Substitutions in a minibinder against TnpV

The target was the transposon-encoded protein TnpV from Thomasclavelia cocleata.

Target sequence: MINKDNTNNKIQFEKIGDIYYPVFNDMQPSLGFYAKKRKEYLKKYYPHQYVQLLKDKQYKKRLFILNCYCEQLYQKRKEKILKRYTTISKTQLKNISTEIQMNTLNEYVYQTKEVIFDGKDFKISE

Starting binder sequence: GIEEFYELREETKQEKKDTLEWFDSQLAKLAAKGEAAKEEYEALASMRAASEKDYDQDIESIKNFIEELEAAMQ

Predicted complex (target, then binder):
Amino acid sequence: MINKDNTNNKIQFEKIGDIYYPVFNDMQPSLGFYAKKRKEYLKKYYPHQYVQLLKDKQYKKRLFILNCYCEQLYQKRKEKILKRYTTISKTQLKNISTEIQMNTLNEYVYQTKEVIFDGKDFKISE
Amino acid sequence: GIEEFYELREETKQEKKDTLEWFDSQLAKLAAKGEAAKEEYEALASMRAASEKDYDQDIESIKNFIEELEAAMQ
């Protein structure tokens, strides 16, 4: 039974590796942008692998964790680059953001192997 | 076996139903708040539409996989 008063009042975090992530629950309304792109990629290019992953009850949680990692990495990279600018145009900001997003997608999302949390660390599956 | 995938299909359909009912419950709460929550309402409705599409694609993926397994058993 889910206590609705607690789901929206305070975000809980857990540590996975060196990174703090928001706690996953089954009632999350969206897994996030990177999780969506990962699912789209697998459905398009590796549909049999994708169906096998759907059998794993932990897959939804792994997608959520991957998404949160990618979002944090995107923001960290964006902050690092933007510190080098005194002023930035909207066009420059958009171009930088798009490049960082695409790099993050290529590194962690558009991959044939899964990035798996094994209880302690993230590992790329064999 | 193939039975696991029949179960997965039905579980996915049930998850779709439960998820969309959750969205509809939240949308009803936001609608009750009127204009003050209009942006939140529209954002959540968009998420509901995306979730529904995603579930329908998952169900289709499982269906196609099952059909391939059934054909291989013939």
């Amino acid at each position: 039974m889910i206590n609705k008063d607690n789901t929206n009042n305070k975000i809980q975090f857990e540590k996975i590796g060196d990174i703090y992530y928001p706690v996953f629950n089954d009632m999350q309304p969206s897994l996030g942008f990177y999780a969506k792109k990962r699912k789209e990629y697998l459905k398009k290019y590796y549909p049999h692998q994708y169906v096998q992953l759907l059998k794993d009850k932990q897959y939804k949680k792994r997608l959520f964790i991957l998404n949160c990692y990618c979002e944090q990495l995107y923001q960290k990279r964006k902050e690092k680059i933007l510190k080098r600018y005194t002023t930035i145009s909207k066009t420059q900001l958009k171009n930088i953001s798009t490049e960082i997003q695409m790099n993050t997608l290529n590194e962690y999302v558009y991959q044939t192997k899964e990035v798996i949390f094994d209880g302690k660390d993230f590992k790329i599956s064999e | 076996g193939i039975e696991e995938f029949y179960e997965l299909r039905e579980e996915t359909k049930q998850e779709k139903k439960d998820t969309l009912e959750w969205f509809d419950s939240q949308l009803a709460k936001l609608a009750a708040k009127g204009e003050a929550a209009k942006e939140e309402y529209e954002a959540l409705a968009s998420m509901r539409a995306a979730s529904e599409k995603d579930y329908d694609q998952d169900i289709e993926s499982i269906k196609n996989f099952i059909e391939e397994l059934e054909a291989a058993m013939q």

Every structure and binding outcome here was predicted by computation, and none was measured.

1. Once L8V and Q57F were made, the binder was predicted to grip the target far more loosely than the starting design did. On helix 1, the shorter V8 lost contact with target L54. On helix 2, F57 packed against target K39, E40, K43 and Y50 but gave up the hydrogen bond to K43. The pose shifted, and binder D58 lost its salt bridge to that lysine. The substitutions were not kept.

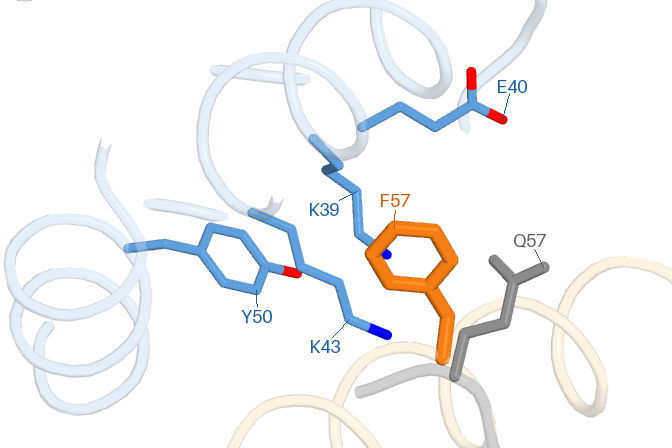
Q57F beside target K39, E40, K43 and Y50, with the old binder laid onto the new pose, the old side chain gray, the new one orange and target residues blue. Dashes in these pictures mark polar contacts in a single prediction; only those that persist from model to model count as bonds in the text.

2. The affinity of the E4N, Q26D, E68L variant was estimated to be far lower than that of the running best, still the starting design. Binder E4 had formed a salt bridge with target K55, and E68 a hydrogen bond with target H48, while Q26 had no steady partner. Asparagine lacks the charge and leucine the polar group, but no reliable pose emerged to show which change mattered.

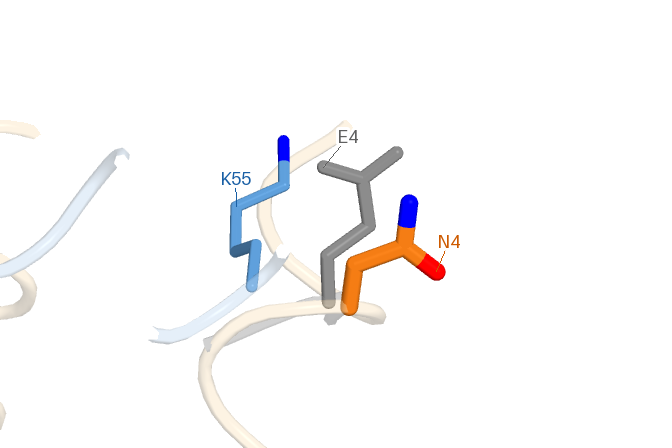
E4N beside target K55.

3. Against the target, the A50D, Q57E variant was predicted to perform better than the running best. D50 formed a salt bridge with target K36, where alanine had made no steady contact, and E57 turned a hydrogen bond with target K43 into a salt bridge. Acids on helix 2 appeared to suit this lysine-rich surface, and both were carried forward.

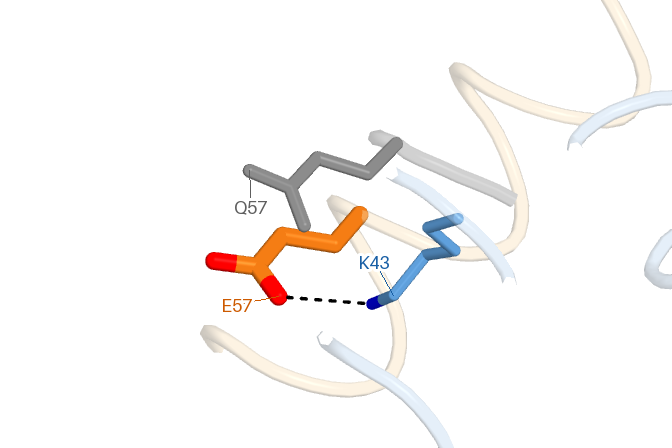
Q57E beside target K43.

4. With F5A, S51M and E57P in place, predicted binding fell sharply, and the binder could not be placed with confidence. Alanine removed the ring that had rested on target V51, Q52 and K55. Proline removed the acid facing target K43 and may also have distorted helix 2. Binder S51 had made no steady contact.

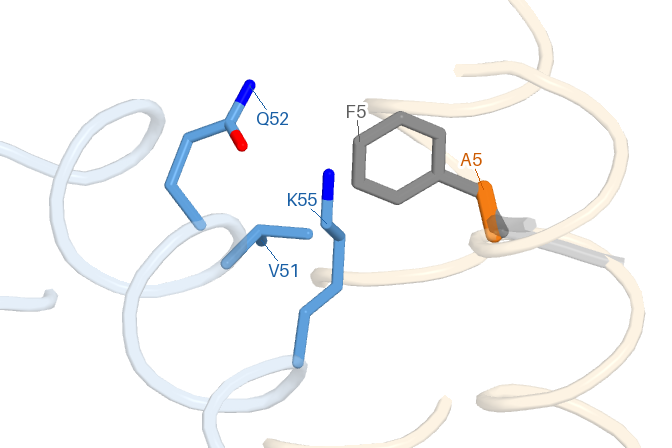
F5A beside target V51, Q52 and K55, with the variant laid onto the earlier pose.

5. Once D50Q was made, the modelled grip was looser than that of the running best. The neutral glutamine only grazed target K36, and binder D54, a helical turn away, lost its salt bridge to target K39. This lone substitution suggested that the charge at position 50 was useful in itself.

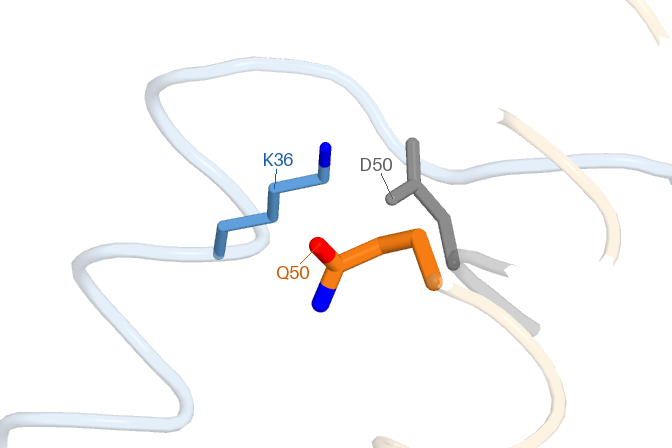
D50Q beside target K36.

6. The affinity of the E4Q, E57R, I62M variant was estimated to be far below that of the running best. The salt bridges from positions 4 and 57 to target K55 and K43 disappeared, and the binder adopted a different pose. M62 lay against target F24 and P29 instead of L54, while R57 brushed target N25 and M27. Arginine may have been repelled by the lysine that glutamate had attracted.

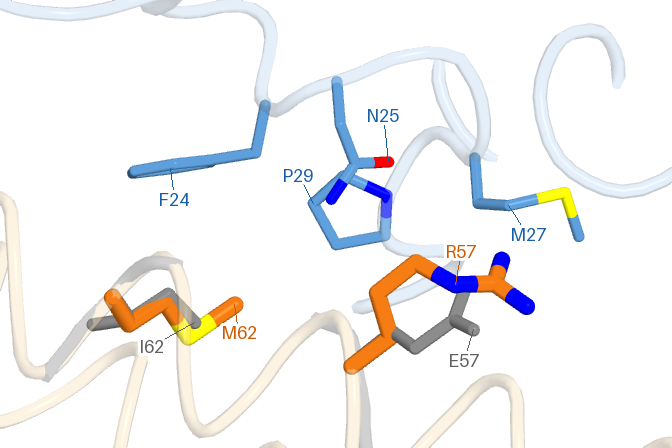
I62M and E57R beside target F24, N25, M27 and P29, with the old binder laid onto the new pose.

7. In the predictions, the F5Y, T12I, F65Y variant performed on par with the running best. Y5 stayed against target V51 and K55 and made a hydrogen bond to Q52, while Y65 preserved the packing on target H48 and V51. Position 12 had no steady contact before or after. Both aromatic sites seemed to tolerate a hydroxyl, but the running best was unchanged.

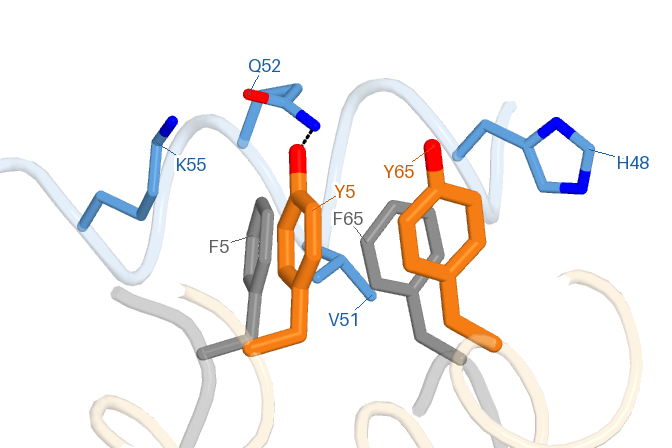
F5Y and F65Y beside target H48, V51, Q52 and K55.

8. With L8V and F23L in place, computed binding dropped steeply and the pose became uncertain. Binder L8 had packed against target L54 and K55, whereas F23 had no steady target contact in the running best. Valine's shorter reach was a plausible cause, as in design 1, although L8V was not tested alone.

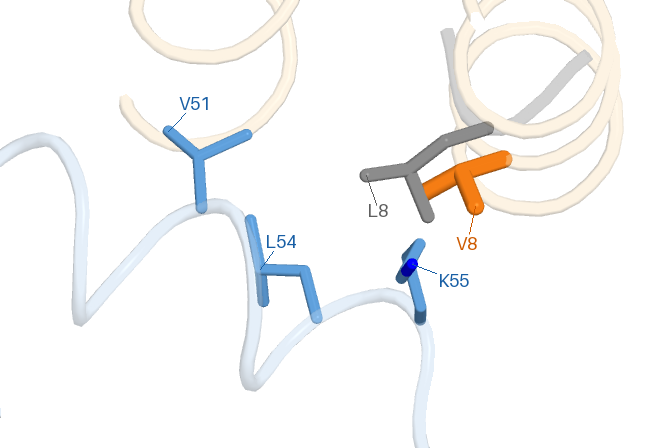
L8V beside target V51, L54 and K55.

9. Once E40Y and D58K were made, the binder was expected to hold the target far more loosely than the running best did, and no dependable pose was found. Binder E40 had no steady partner, but D58 had bridged target K39 and K43, hydrogen-bonded to Y50 and packed on Y50 and L54. A lysine there would probably repel the charges that aspartate had paired with.

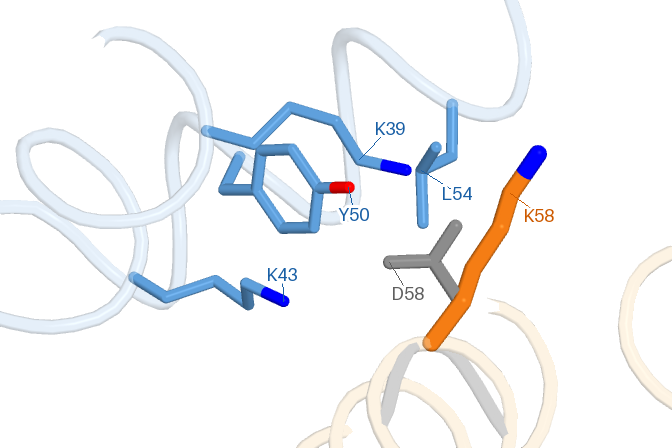
D58K beside target K39, K43, Y50 and L54, with the variant laid onto the earlier pose.

10. The estimated affinity of the E4F, D54E variant was far lower than that of the running best. Phenylalanine could not replace the salt bridge from binder E4 to target K55. Glutamate kept the charge with which binder D54 had engaged target K39, but on a longer side chain. Without a trustworthy pose, the contacts could not explain the loss.

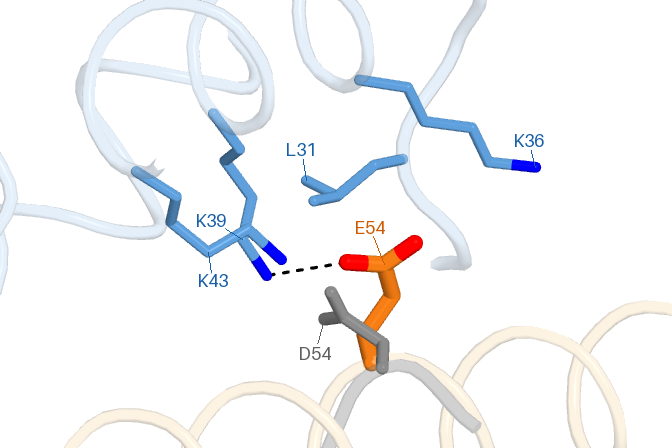
D54E beside target L31, K36, K39 and K43.

11. The E11I, E40F, E57Y variant was predicted to perform far worse than the running best. I11 lost the salt bridge to target K57, and Y57 merely packed on target K43, where glutamate had paired with its charge. Position 40 still made no steady contact. As in design 1, a ring at binder position 57 seemed a poor replacement for a polar partner to K43.

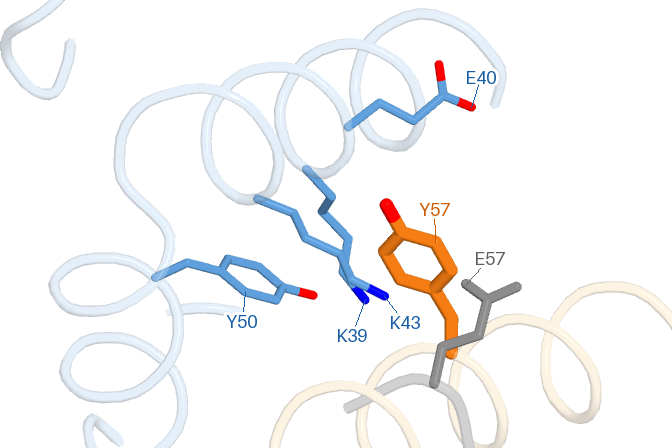
E57Y beside target K39, E40, K43 and Y50.

12. With T19H in place, predicted binding rose. The histidine, on helix 1, kept threonine's packing against target M27 and added a hydrogen bond to the backbone of Q28 in the same loop. Binder E68 also gained packing on target H48. Loops often leave backbone groups exposed, and the longer polar side chain was apparently able to reach one. This design became the running best.

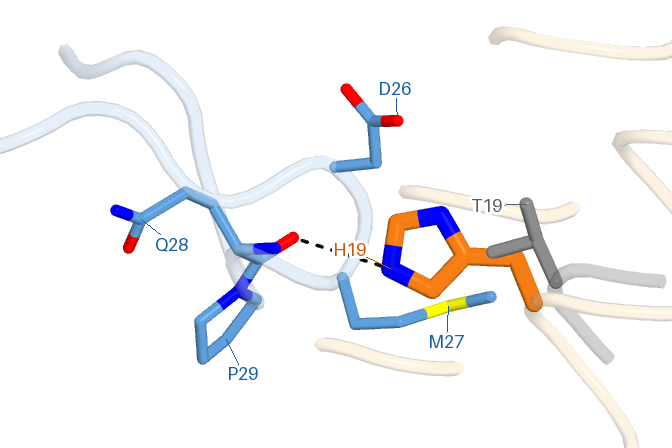
T19H beside target D26, M27, Q28 and P29.

13. Once D54T and I62W were made, the predicted grip was far looser than that of the running best, with no convincing pose. Threonine removed the charge that had engaged target K39 and K43. Tryptophan may have been too bulky for the place where isoleucine had met target L54. Either could have caused the loss.

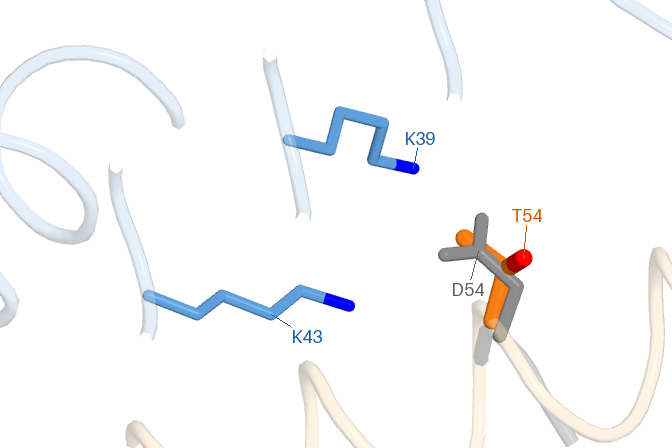
D54T beside target K39 and K43, with the variant laid onto the earlier pose.

14. The affinity of the F5Y, D18E, S61V variant was estimated to be higher than that of the running best. Y5 kept the ring's packing and added hydrogen bonds to target Q52 and K55. V61 packed on target K43 and P47, where serine had made only glancing contacts. E18, like the aspartate before it, hardly reached target M27, and binder E68 lost its packing on target H48. F5Y had also appeared in the level design 7, so valine may have contributed, but no substitution was isolated. All three were carried forward.

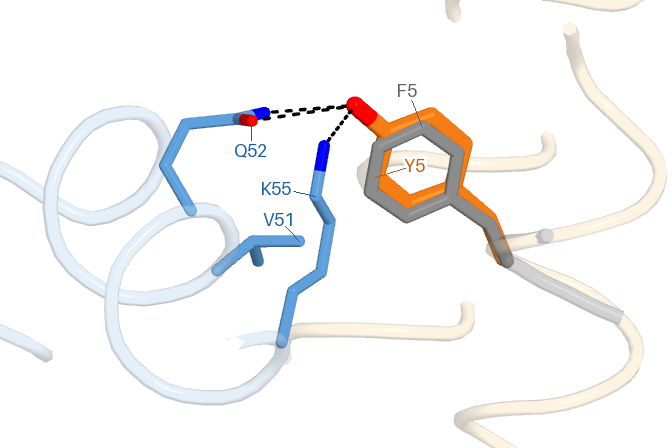
F5Y beside target V51, Q52 and K55.

15. The M47E, K53V, F65Y variant performed about as well as the running best in the predictions. E47 kept the packing on target P29 and added a salt bridge to K36, while Y65 stayed on target H48 and V51 and added a hydrogen bond to Q52. Position 53 remained without a steady partner. The contacts did not explain why these additions brought no gain, and the substitutions were not kept.

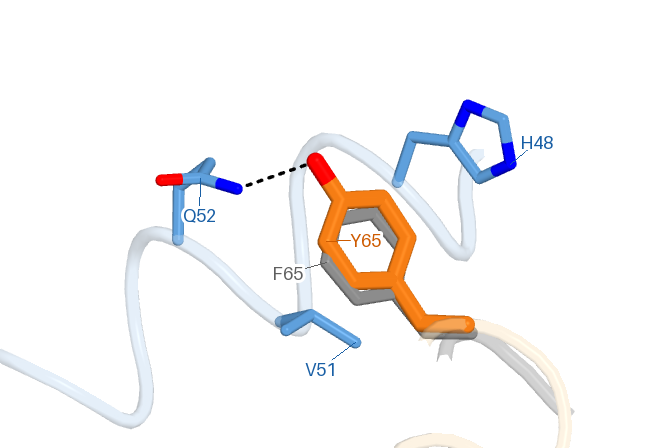
F65Y beside target H48, V51 and Q52.

16. With E4D and E11Q in place, modelled binding stayed level, and the running best was retained. The shorter D4 still bridged to target K55, but Q11 lost the salt bridge to target K57. Hydrogen bonds from binder Y5 to target K55 and from binder D54 to target K43 also disappeared. The charge at position 11 thus seemed dispensable, which cast more suspicion on E57Y in design 11.

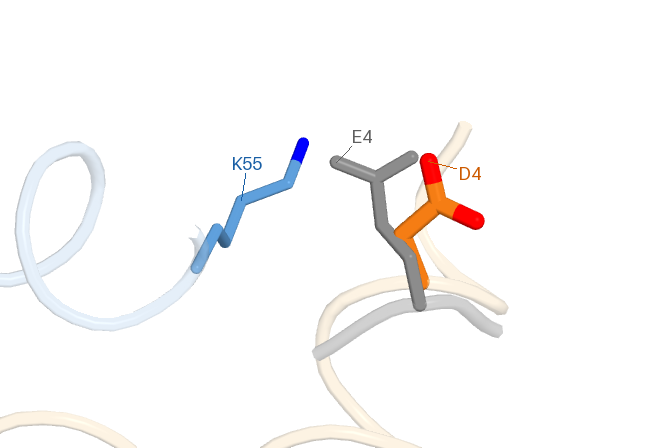
E4D beside target K55.

17. Once E4S, D54E and F65H were made, the binder was predicted to grip about as tightly as the running best, which it did not replace. S4 exchanged the salt bridge to target K55 for a hydrogen bond, E54 kept target K39 but lost K43, and H65 still packed on target H48 and V51. Binder V61 gained contact with target V51, while Y5 lost its hydrogen bond to target K55 and D58 its bridge to target K39. Tolerance of D54E here pointed toward E4F in design 10, although the surrounding sequence differed.

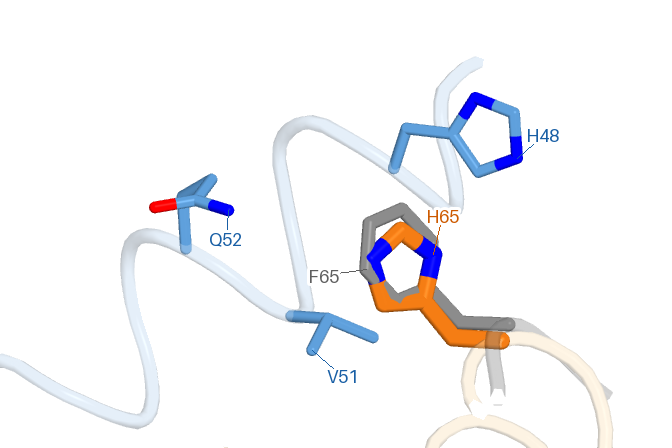
F65H beside target H48, V51 and Q52.

18. The affinity of the W22L variant was estimated to be lower than that of the running best. Tryptophan had covered target M27, Q28 and P29, whereas leucine reached only M27. The pose shifted, and binder H19 lost its hydrogen bond to the backbone of target Q28. The broad ring probably both packed on the loop and held its neighbor in position, and it was retained.

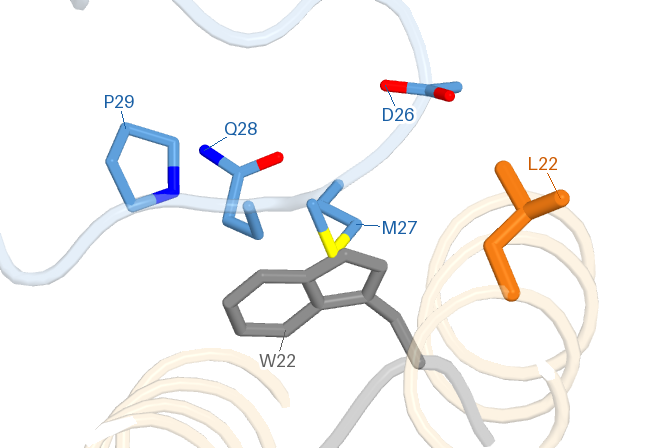
W22L beside target D26, M27, Q28 and P29.

The best design overall was design 14, which carried F5Y, D18E, T19H, A50D, Q57E and S61V. It was predicted to bind far better than the starting design, with a confidently modelled interface.

Final binder sequence: GIEEYYELREETKQEKKEHLEWFDSQLAKLAAKGEAAKEEYEALASMRADSEKDYDEDIEVIKNFIEELEAAMQ

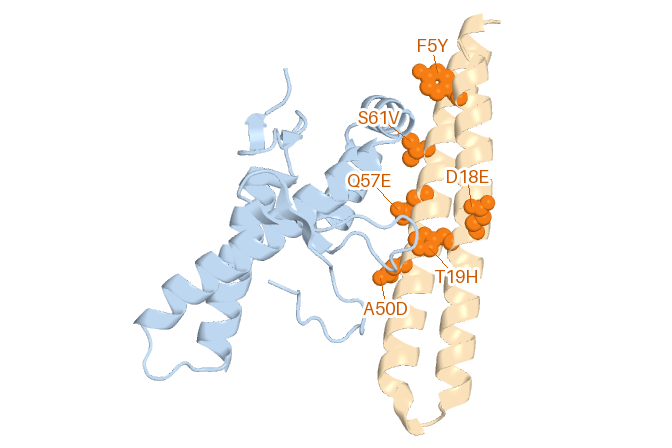
The final complex, with the target pale blue, the binder pale orange and the side chains that differ from the start as orange spheres.

The predictions favored acids at binder positions 50, 54, 57 and 58, facing target K36, K39 and K43. Against the target's M27 to P29 loop, they favored histidine at 19 and the broad ring of tryptophan at 22. Single substitutions supported the choices at 19, 22 and 50, while the other preferences were inferred from combined changes.

Along the target helix from P47 to K55, the favored binder had aromatic rings at 5 and 65, leucine at 8, valine at 61 and isoleucine at 62. Position 65 accepted phenylalanine, tyrosine or histidine. Position 4 tolerated glutamate, aspartate or serine, each of which engaged target K55, and position 11 could do without its charge.

The predictions argued against neutralizing D50 or shrinking W22. Less directly, they disfavored a positive charge at 57 or 58, a ring or proline at 57, threonine at 54, smaller side chains at 5 or 8, and methionine or tryptophan at 62.